# Substitutions in a minibinder against a DUF721 domain-containing protein

The target is a DUF721 domain-containing protein from Bacteroidota.

Target sequence: MPVRKSNELSLKEALEGLIHDFGLRGRLDEQAVRAVWPEVAGAMIARHTLKLDLRNGKLTVKVDSAPLREELHYMRSAITELLNRKLERQVVVEIRIA

Starting binder, the first template: DQVRRVAQMARDTPGDAPDLQRIREIAGLLAEILEGPPPRTPEARARRERRLRRLARLLVEANRLERAARQ

Co-folded model of the target and the binder:
């Protein structure tokens, strides 16, 4: 078995403290969304995505294809739910299609 | 200072279990991001972005595994 749980928990707490103290959560959340975006939106939309920026729970998405932009409008709720499920946290509150 | 202490704690914690290795990698990436000089070139900014992306992936995976273990 791995190292006793108390040692691992202490190290995890120290790491979370650093993330909090240096204000990294927002930047890490944005990168996490970018990392899972192809799985959630699919390869076609991901390939055509020009902008994917997260600020205060609001994800701004820009694509270079009008048909795909309209598809994204239909999928906003499903994409939000899938993103948060993949990230295992309530990260995205709203999707804005630019 | 604080970042160095956490990175040292990760190296000094005994064991080689997969969960601990993952935590050490997270600590190493975090230390690189926080203690490195500010990126001054597009290449340095891209390198930092790749490190942030990898760190984010590791944190997501760590949360998923921890959640599964609780269930």
């Amino acid at each position: 078995m791995p190292v006793r749980k108390s040692n691992e928990l202490s190290l995890k707490e120290a790491l979370e403290g650093l993330i909090h103290d240096f204000g990294l959560r927002g930047r890490l959340d944005e990168q996490a969304v970018r990392a899972v975006w192809p799985e959630v939106a699919g390869a076609m939309i991901a390939r055509h995505t020009l902008k994917l920026d997260l600020r205060n729970g609001k994800l701004t998405v820009k694509v270079d294809s009008a048909p795909l932009r309209e598809e994204l409008h239909y999928m906003r709720s499903a994409i939000t739910e899938l993103l948060n499920r993949k990230l295992e946290r309530q990260v995205v509150v709203e999707i804005r299609i630019a | 200072d604080q970042v160095r202490r956490v990175a040292q704690m990760a190296r000094d914690t005994p064991g080689d279990a997969p969960d601990l290795q993952r935590i050490r990698e997270i600590a190493g990436l975090l230390a690189e991001i926080l203690e490195g000089p500010p990126p001054r070139t597009p290449e340095a900014r891209a390198r930092r972005e790749r490190r942030l992306r990898r760190l984010a992936r590791l944190l997501v995976e760590a949360n998923r595994l921890e959640r599964a273990a609780r269930q």

All structures and binding outcomes here are computed predictions, not measurements.

## 1. R67K

Binder Arg67, in helix 3, forms a salt bridge with target Glu88. The way I see it, R67K is a non-event for predicted binding, and the template stays. Lysine still touches Glu88, but the bridge disappears, as does another between binder Glu66 and target Lys12. The contacts do not explain why this costs so little.

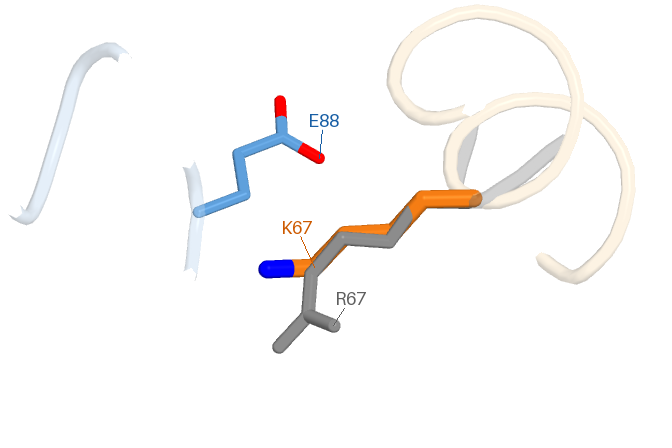
R67K beside target Glu88, with the old side chain gray, the new one orange and target residues blue. Dashes in these pictures mark polar contacts in a single prediction; only those that persist from model to model count as bonds in the text.

## 2. E66L

Consider E66L, which replaces the helix 3 glutamate paired with target Lys12. Relative to the template, predicted affinity is sharply lowered. The binder cannot be placed reliably, perhaps because leucine offers the lysine no opposing charge.

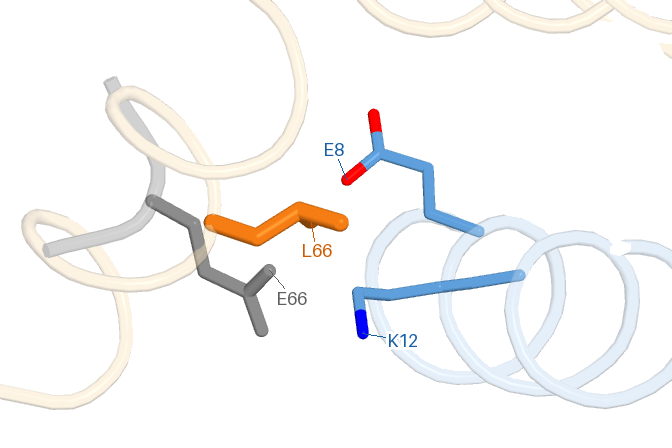
E66L with target Glu8 and Lys12.

## 3. R53K

Binder Arg53, in helix 3, hydrogen-bonds to target Gln31 and lies near the like-charged target Arg34. Following R53K, modeled binding is essentially unaltered, so the template stands. Lysine only grazes Gln31, and binder Ala56 loses contact with target Leu28, suggesting that neither interaction is decisive.

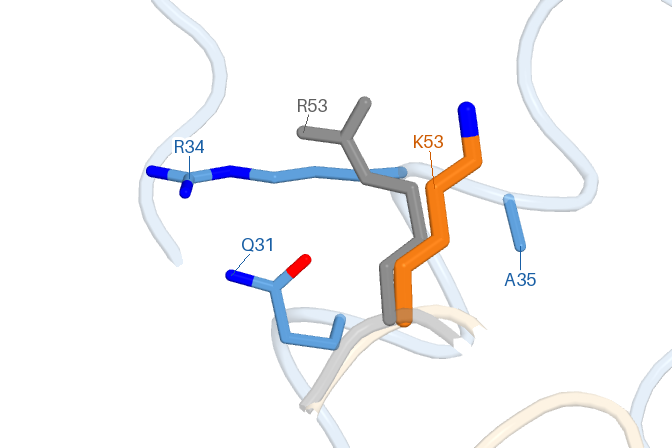
R53K with target Gln31, Arg34 and Ala35.

## 4. L55F

Binder Leu55, in helix 3, rests against target Leu28. The binder with L55F is predicted to be a far weaker hit than the template. No dependable bound arrangement emerges; the aromatic ring may be too large for this spot.

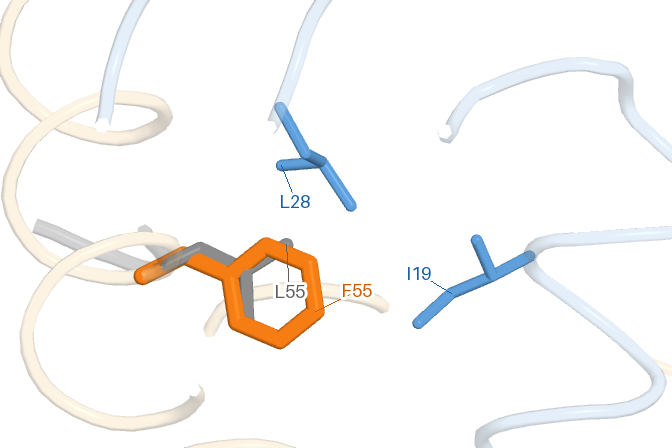
L55F with target Ile19 and Leu28.

## 5. V3M+R53N

Binder Val3, in helix 1, touches target Phe22, while binder Arg53 hydrogen-bonds to target Gln31. As I read the prediction, V3M+R53N is a loss for binding. The modeled complex is uncertain, and the longer methionine, the shorter asparagine or both could be responsible.

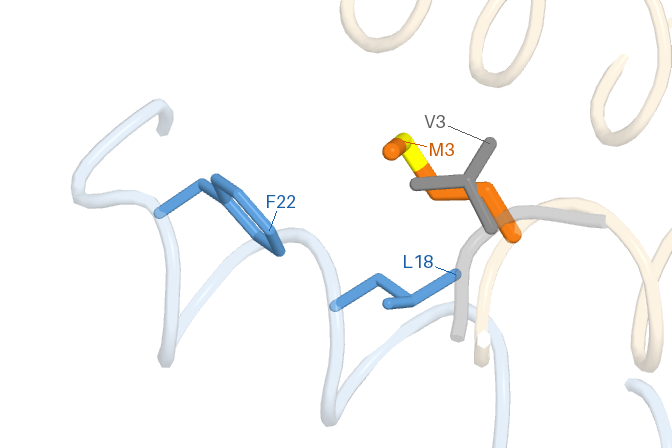
V3M with target Leu18 and Phe22.

## 6. L52W

Consider L52W, at a helix 3 leucine that lies against target Leu28. Computed affinity falls below the template's. The binder's placement is unclear, though tryptophan plausibly fits poorly where leucine sat.

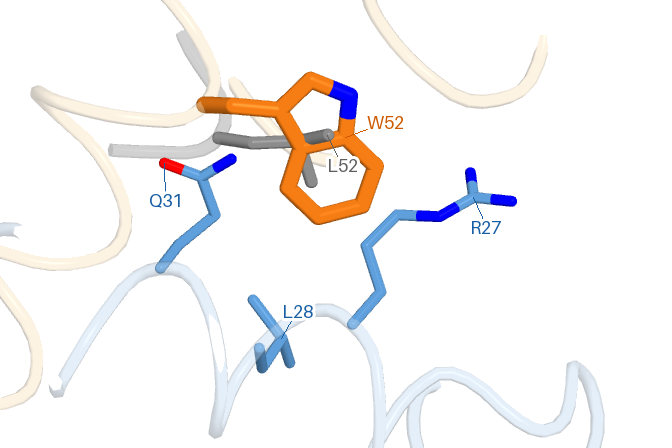
L52W with target Arg27, Leu28 and Gln31.

## 7. G15I+L52I

Binder Gly15 sits in a loop without lasting target contact, and binder Leu52 meets target Leu28. Following G15I+L52I, predicted binding is greatly reduced, with no trustworthy docking geometry. Isoleucine could strain the loop, or its branching near the backbone could spoil the fit at position 52.

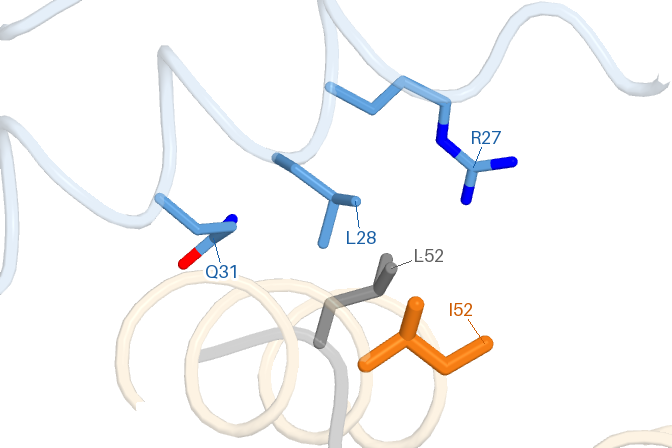
L52I laid onto the template's pose, with target Arg27, Leu28 and Gln31.

## 8. L34F+L52Y

Binder Leu34, in helix 2, contacts target Phe22 and Leu24, while binder Leu52 contacts target Leu28. With L34F+L52Y, the binder is a much weaker predicted hit than the template. Its position is unresolved. Either ring might crowd the interface.

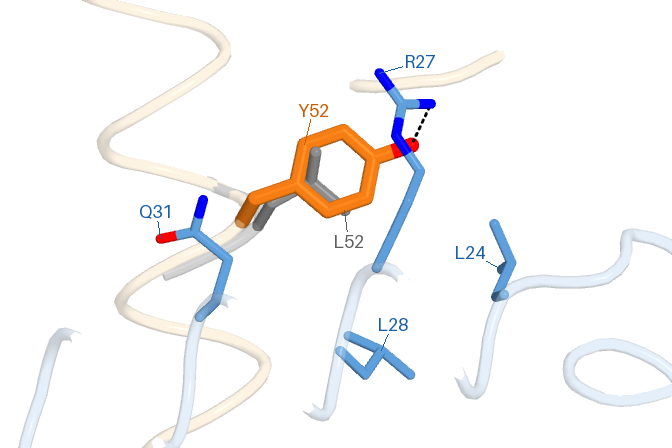
L52Y with target Leu24, Arg27, Leu28 and Gln31.

## 9. I23Y

Binder Ile23, in helix 2, sits against target Glu8, Leu11 and Lys12. To my eye, I23Y is a gain for predicted binding, and this variant becomes the template. Tyrosine covers target Leu11 and Lys12 and reaches Leu15, while the Glu8 contact fades. Its broad ring probably buries more of the target helix's nonpolar face.

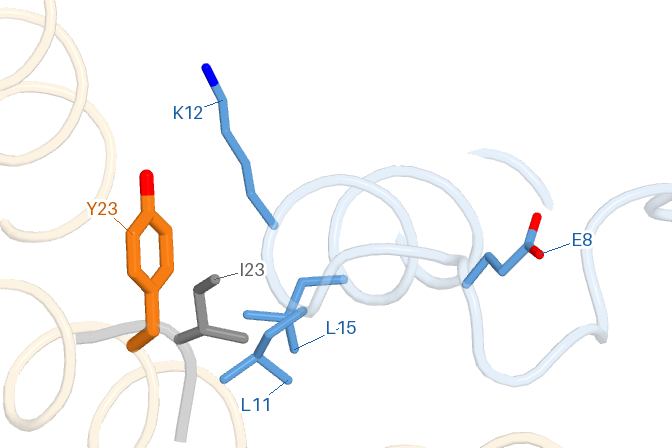
I23Y with target Glu8, Leu11, Lys12 and Leu15.

## 10. R48E+V60I

Consider R48E+V60I, both in helix 3. Binder Arg48 lies near the like-charged target Arg27, and binder Val60 only brushes target Ala32, Lys86 and Leu87. Predicted affinity is raised, and both substitutions enter the template.

Binder Glu48 forms a salt bridge with target Arg27, and binder Ile60 settles against target Ala32 and Leu87. Elsewhere, binder Pro14 meets target Asn7 and binder Asp19 pairs with target Arg4, while binder Glu49 loses a hydrogen bond to target Gln31. Turning repulsion into attraction and filling a nonpolar gap may both help, but their shares cannot be separated.

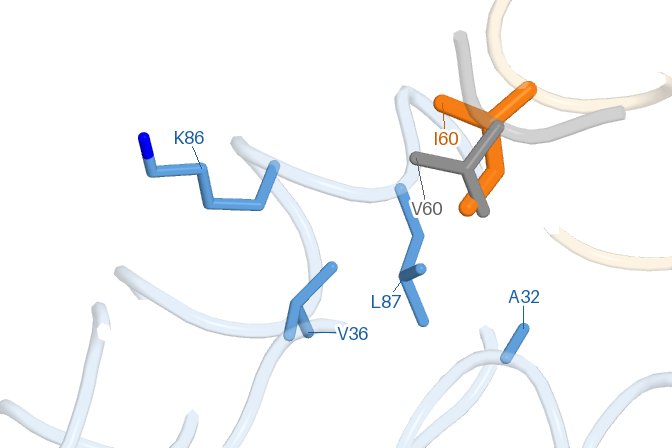
V60I with target Ala32, Val36, Lys86 and Leu87.

## 11. L55I

Binder Leu55 still leans on target Leu28. Following L55I, modeled binding is enhanced, and the template takes the substitution. Isoleucine keeps that contact, while binder Glu49 gains a salt bridge to target Arg27 and regains its hydrogen bond to target Gln31. Binder Asp19 releases target Arg4. Taken with L55F, this suggests that a compact, branched side chain lets helix 3 seat better than a ring does.

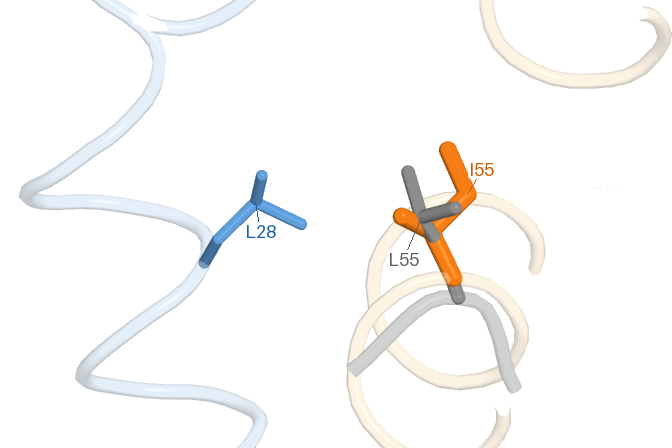
L55I with target Leu28.

## 12. D19T+R57E

Binder Asp19, in helix 2, lies near the similarly negative target Glu8, and binder Arg57, in helix 3, touches target Ala35. The binder with D19T+R57E is a stronger predicted hit and becomes the template.

Binder Thr19 hydrogen-bonds to Glu8, while binder Glu57 hardly reaches Ala35. Binder Arg53 now rests on that alanine, giving up its hydrogen bond to target Gln31 and its charge conflict with target Arg34. Reduced repulsion is a plausible reason, although neither substitution is tested alone.

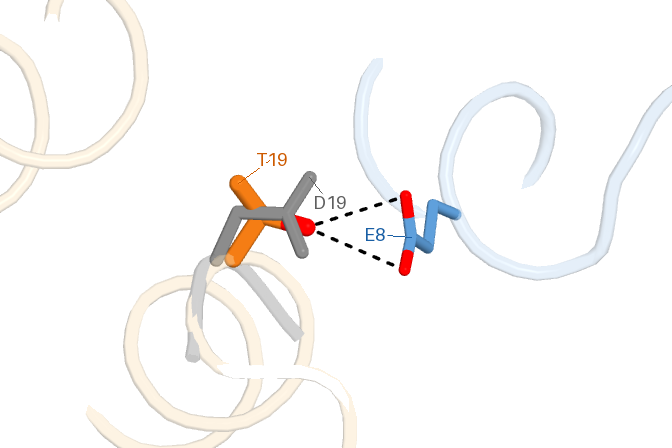
D19T with target Glu8.

## 13. L20Q+L52E

Binder Leu20, in helix 2, skims target Glu8 and Leu11, and binder Leu52 lies against target Arg27 and Leu28. The way I see it, L20Q+L52E is a predicted loss for binding.

Binder Gln20 just grazes Leu11. Binder Glu52 keeps both neighbors and forms a salt bridge with Arg27, but binder Glu49 loses its own bridge there. Binder Thr19 loses its hydrogen bond to target Glu8, and binder Tyr23 its packing on that residue. The new bridge may merely replace an old one while putting charge beside a nonpolar patch, though the glutamine could also contribute.

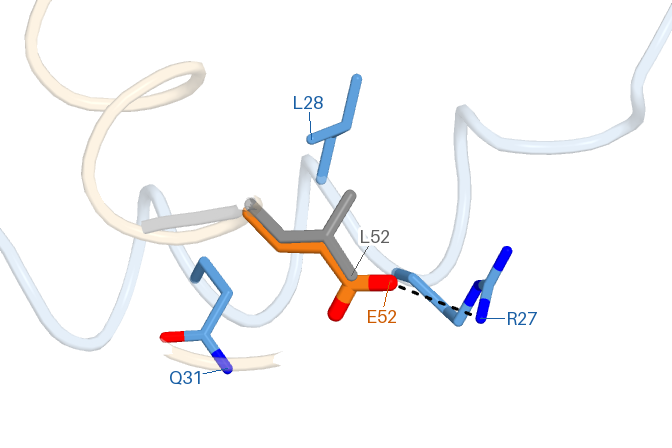
L52E with target Arg27, Leu28 and Gln31.

## 14. L20M+L30Y

Consider L20M+L30Y, both in helix 2. Binder Leu20 lightly touches target Glu8 and Leu11, and binder Leu30 nestles against target Leu18 and Ile19. Expected affinity drops far below the template's.

Methionine reaches target Asn7 and Glu8, and tyrosine adds target Leu15, Leu24 and Leu28 to the old neighbors. These broader contacts do not explain the loss, although the ring might be crowded or its hydroxyl buried without a partner.

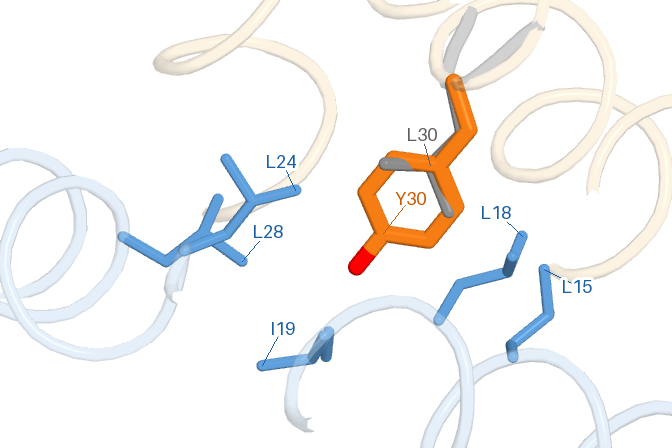
L30Y with target Leu15, Leu18, Ile19, Leu24 and Leu28.

## 15. V6E+Y23I

Binder Val6, in helix 1, contacts target Ala14, Leu15 and Leu18, while binder Tyr23 now spans target Glu8, Leu11, Lys12 and Leu15. Following V6E+Y23I, computed binding is severely reduced.

The glutamate finds no stable partner, and the isoleucine retains only target Leu11. Binder Gln2 and Val3 lose their hold on target Leu18, Asp21 and Phe22, although binder Asn63 gains a hydrogen bond to target Lys12. A charge facing nonpolar surface may push helix 1 away, compounding the removal of the ring.

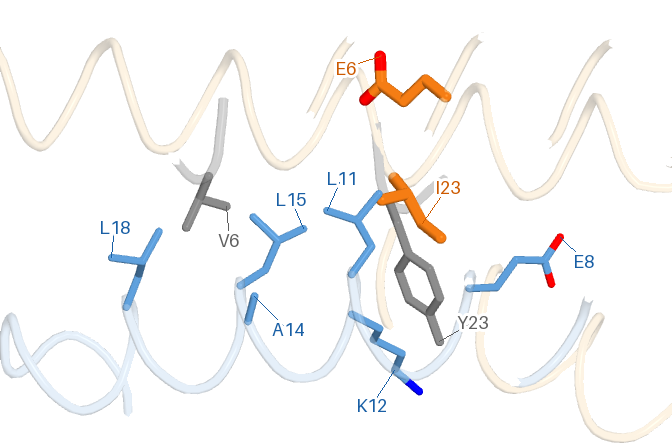
V6E+Y23I with target Glu8, Leu11, Lys12, Ala14, Leu15 and Leu18.

## 16. M9Q+R64L

Binder Met9, in helix 1, rests on target Leu11, and binder Arg64, in helix 3, scarcely reaches target Glu39. With M9Q+R64L, the binder is predicted to be a comparable hit, so the template is unchanged. Glutamine keeps the Leu11 contact and hydrogen-bonds to target Ser10, leucine makes no consistent contact, and binder Val6 loses target Leu15. Small gains and losses may cancel.

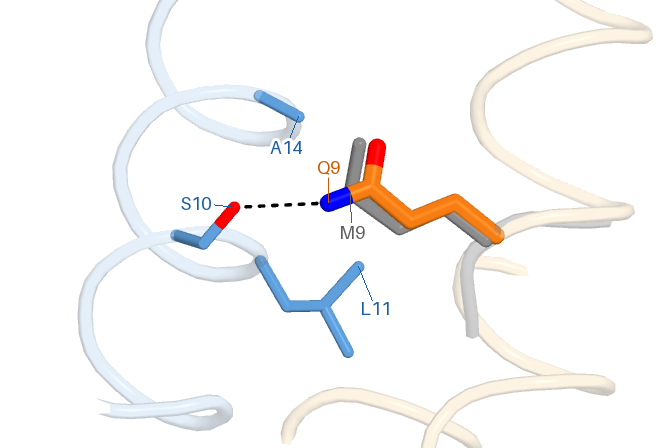
M9Q with target Ser10, Leu11 and Ala14.

## What this target wants from a binder

The best design is variant 12, carrying D19T+I23Y+R48E+L55I+R57E+V60I. It is predicted to bind far better than the start, and its interface is modeled with confidence.

Final sequence: DQVRRVAQMARDTPGDAPTLQRYREIAGLLAEILEGPPPRTPEARAREERRLRRIAELLIEANRLERAARQ

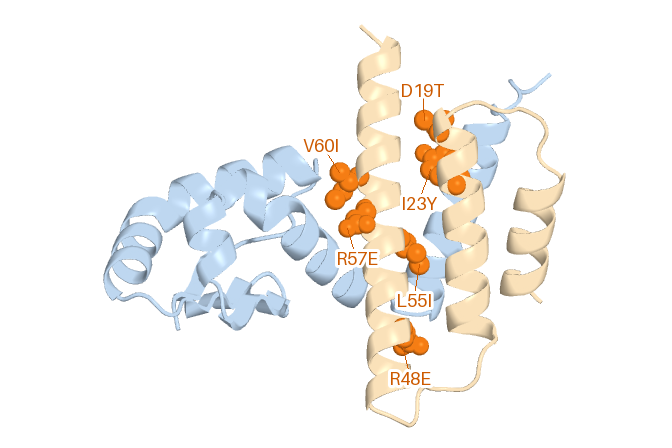
The final complex, with the target pale blue, the binder pale orange and side chains that differ from the start as orange spheres.

The predictions favor nonpolar cover for target Leu11, Leu15, Leu18, Ile19 and Phe22. Binder Val3, Val6, Ala10, Ile26, Leu30 and Leu34 supply it, along with a tyrosine ring at position 23. In helix 3 they favor aliphatic side chains: binder Leu52 and Ile55 against target Leu28, and binder Ile60 against target Ala32 and Leu87.

Around this core, the models prefer complementary polar groups. Binder Glu48 and Glu49 face target Arg27, binder Glu66 faces target Lys12, and the binder's neutral Thr19 faces target Glu8. Binder positions 9, 53, 64 and 67 tolerate some change.

The predictions argue against phenylalanine at binder position 55, tryptophan at 52 and leucine at 66. Less certainly, because the evidence comes from paired substitutions, they also discourage rings at 30 and 34 and negative charges at 6 and 52.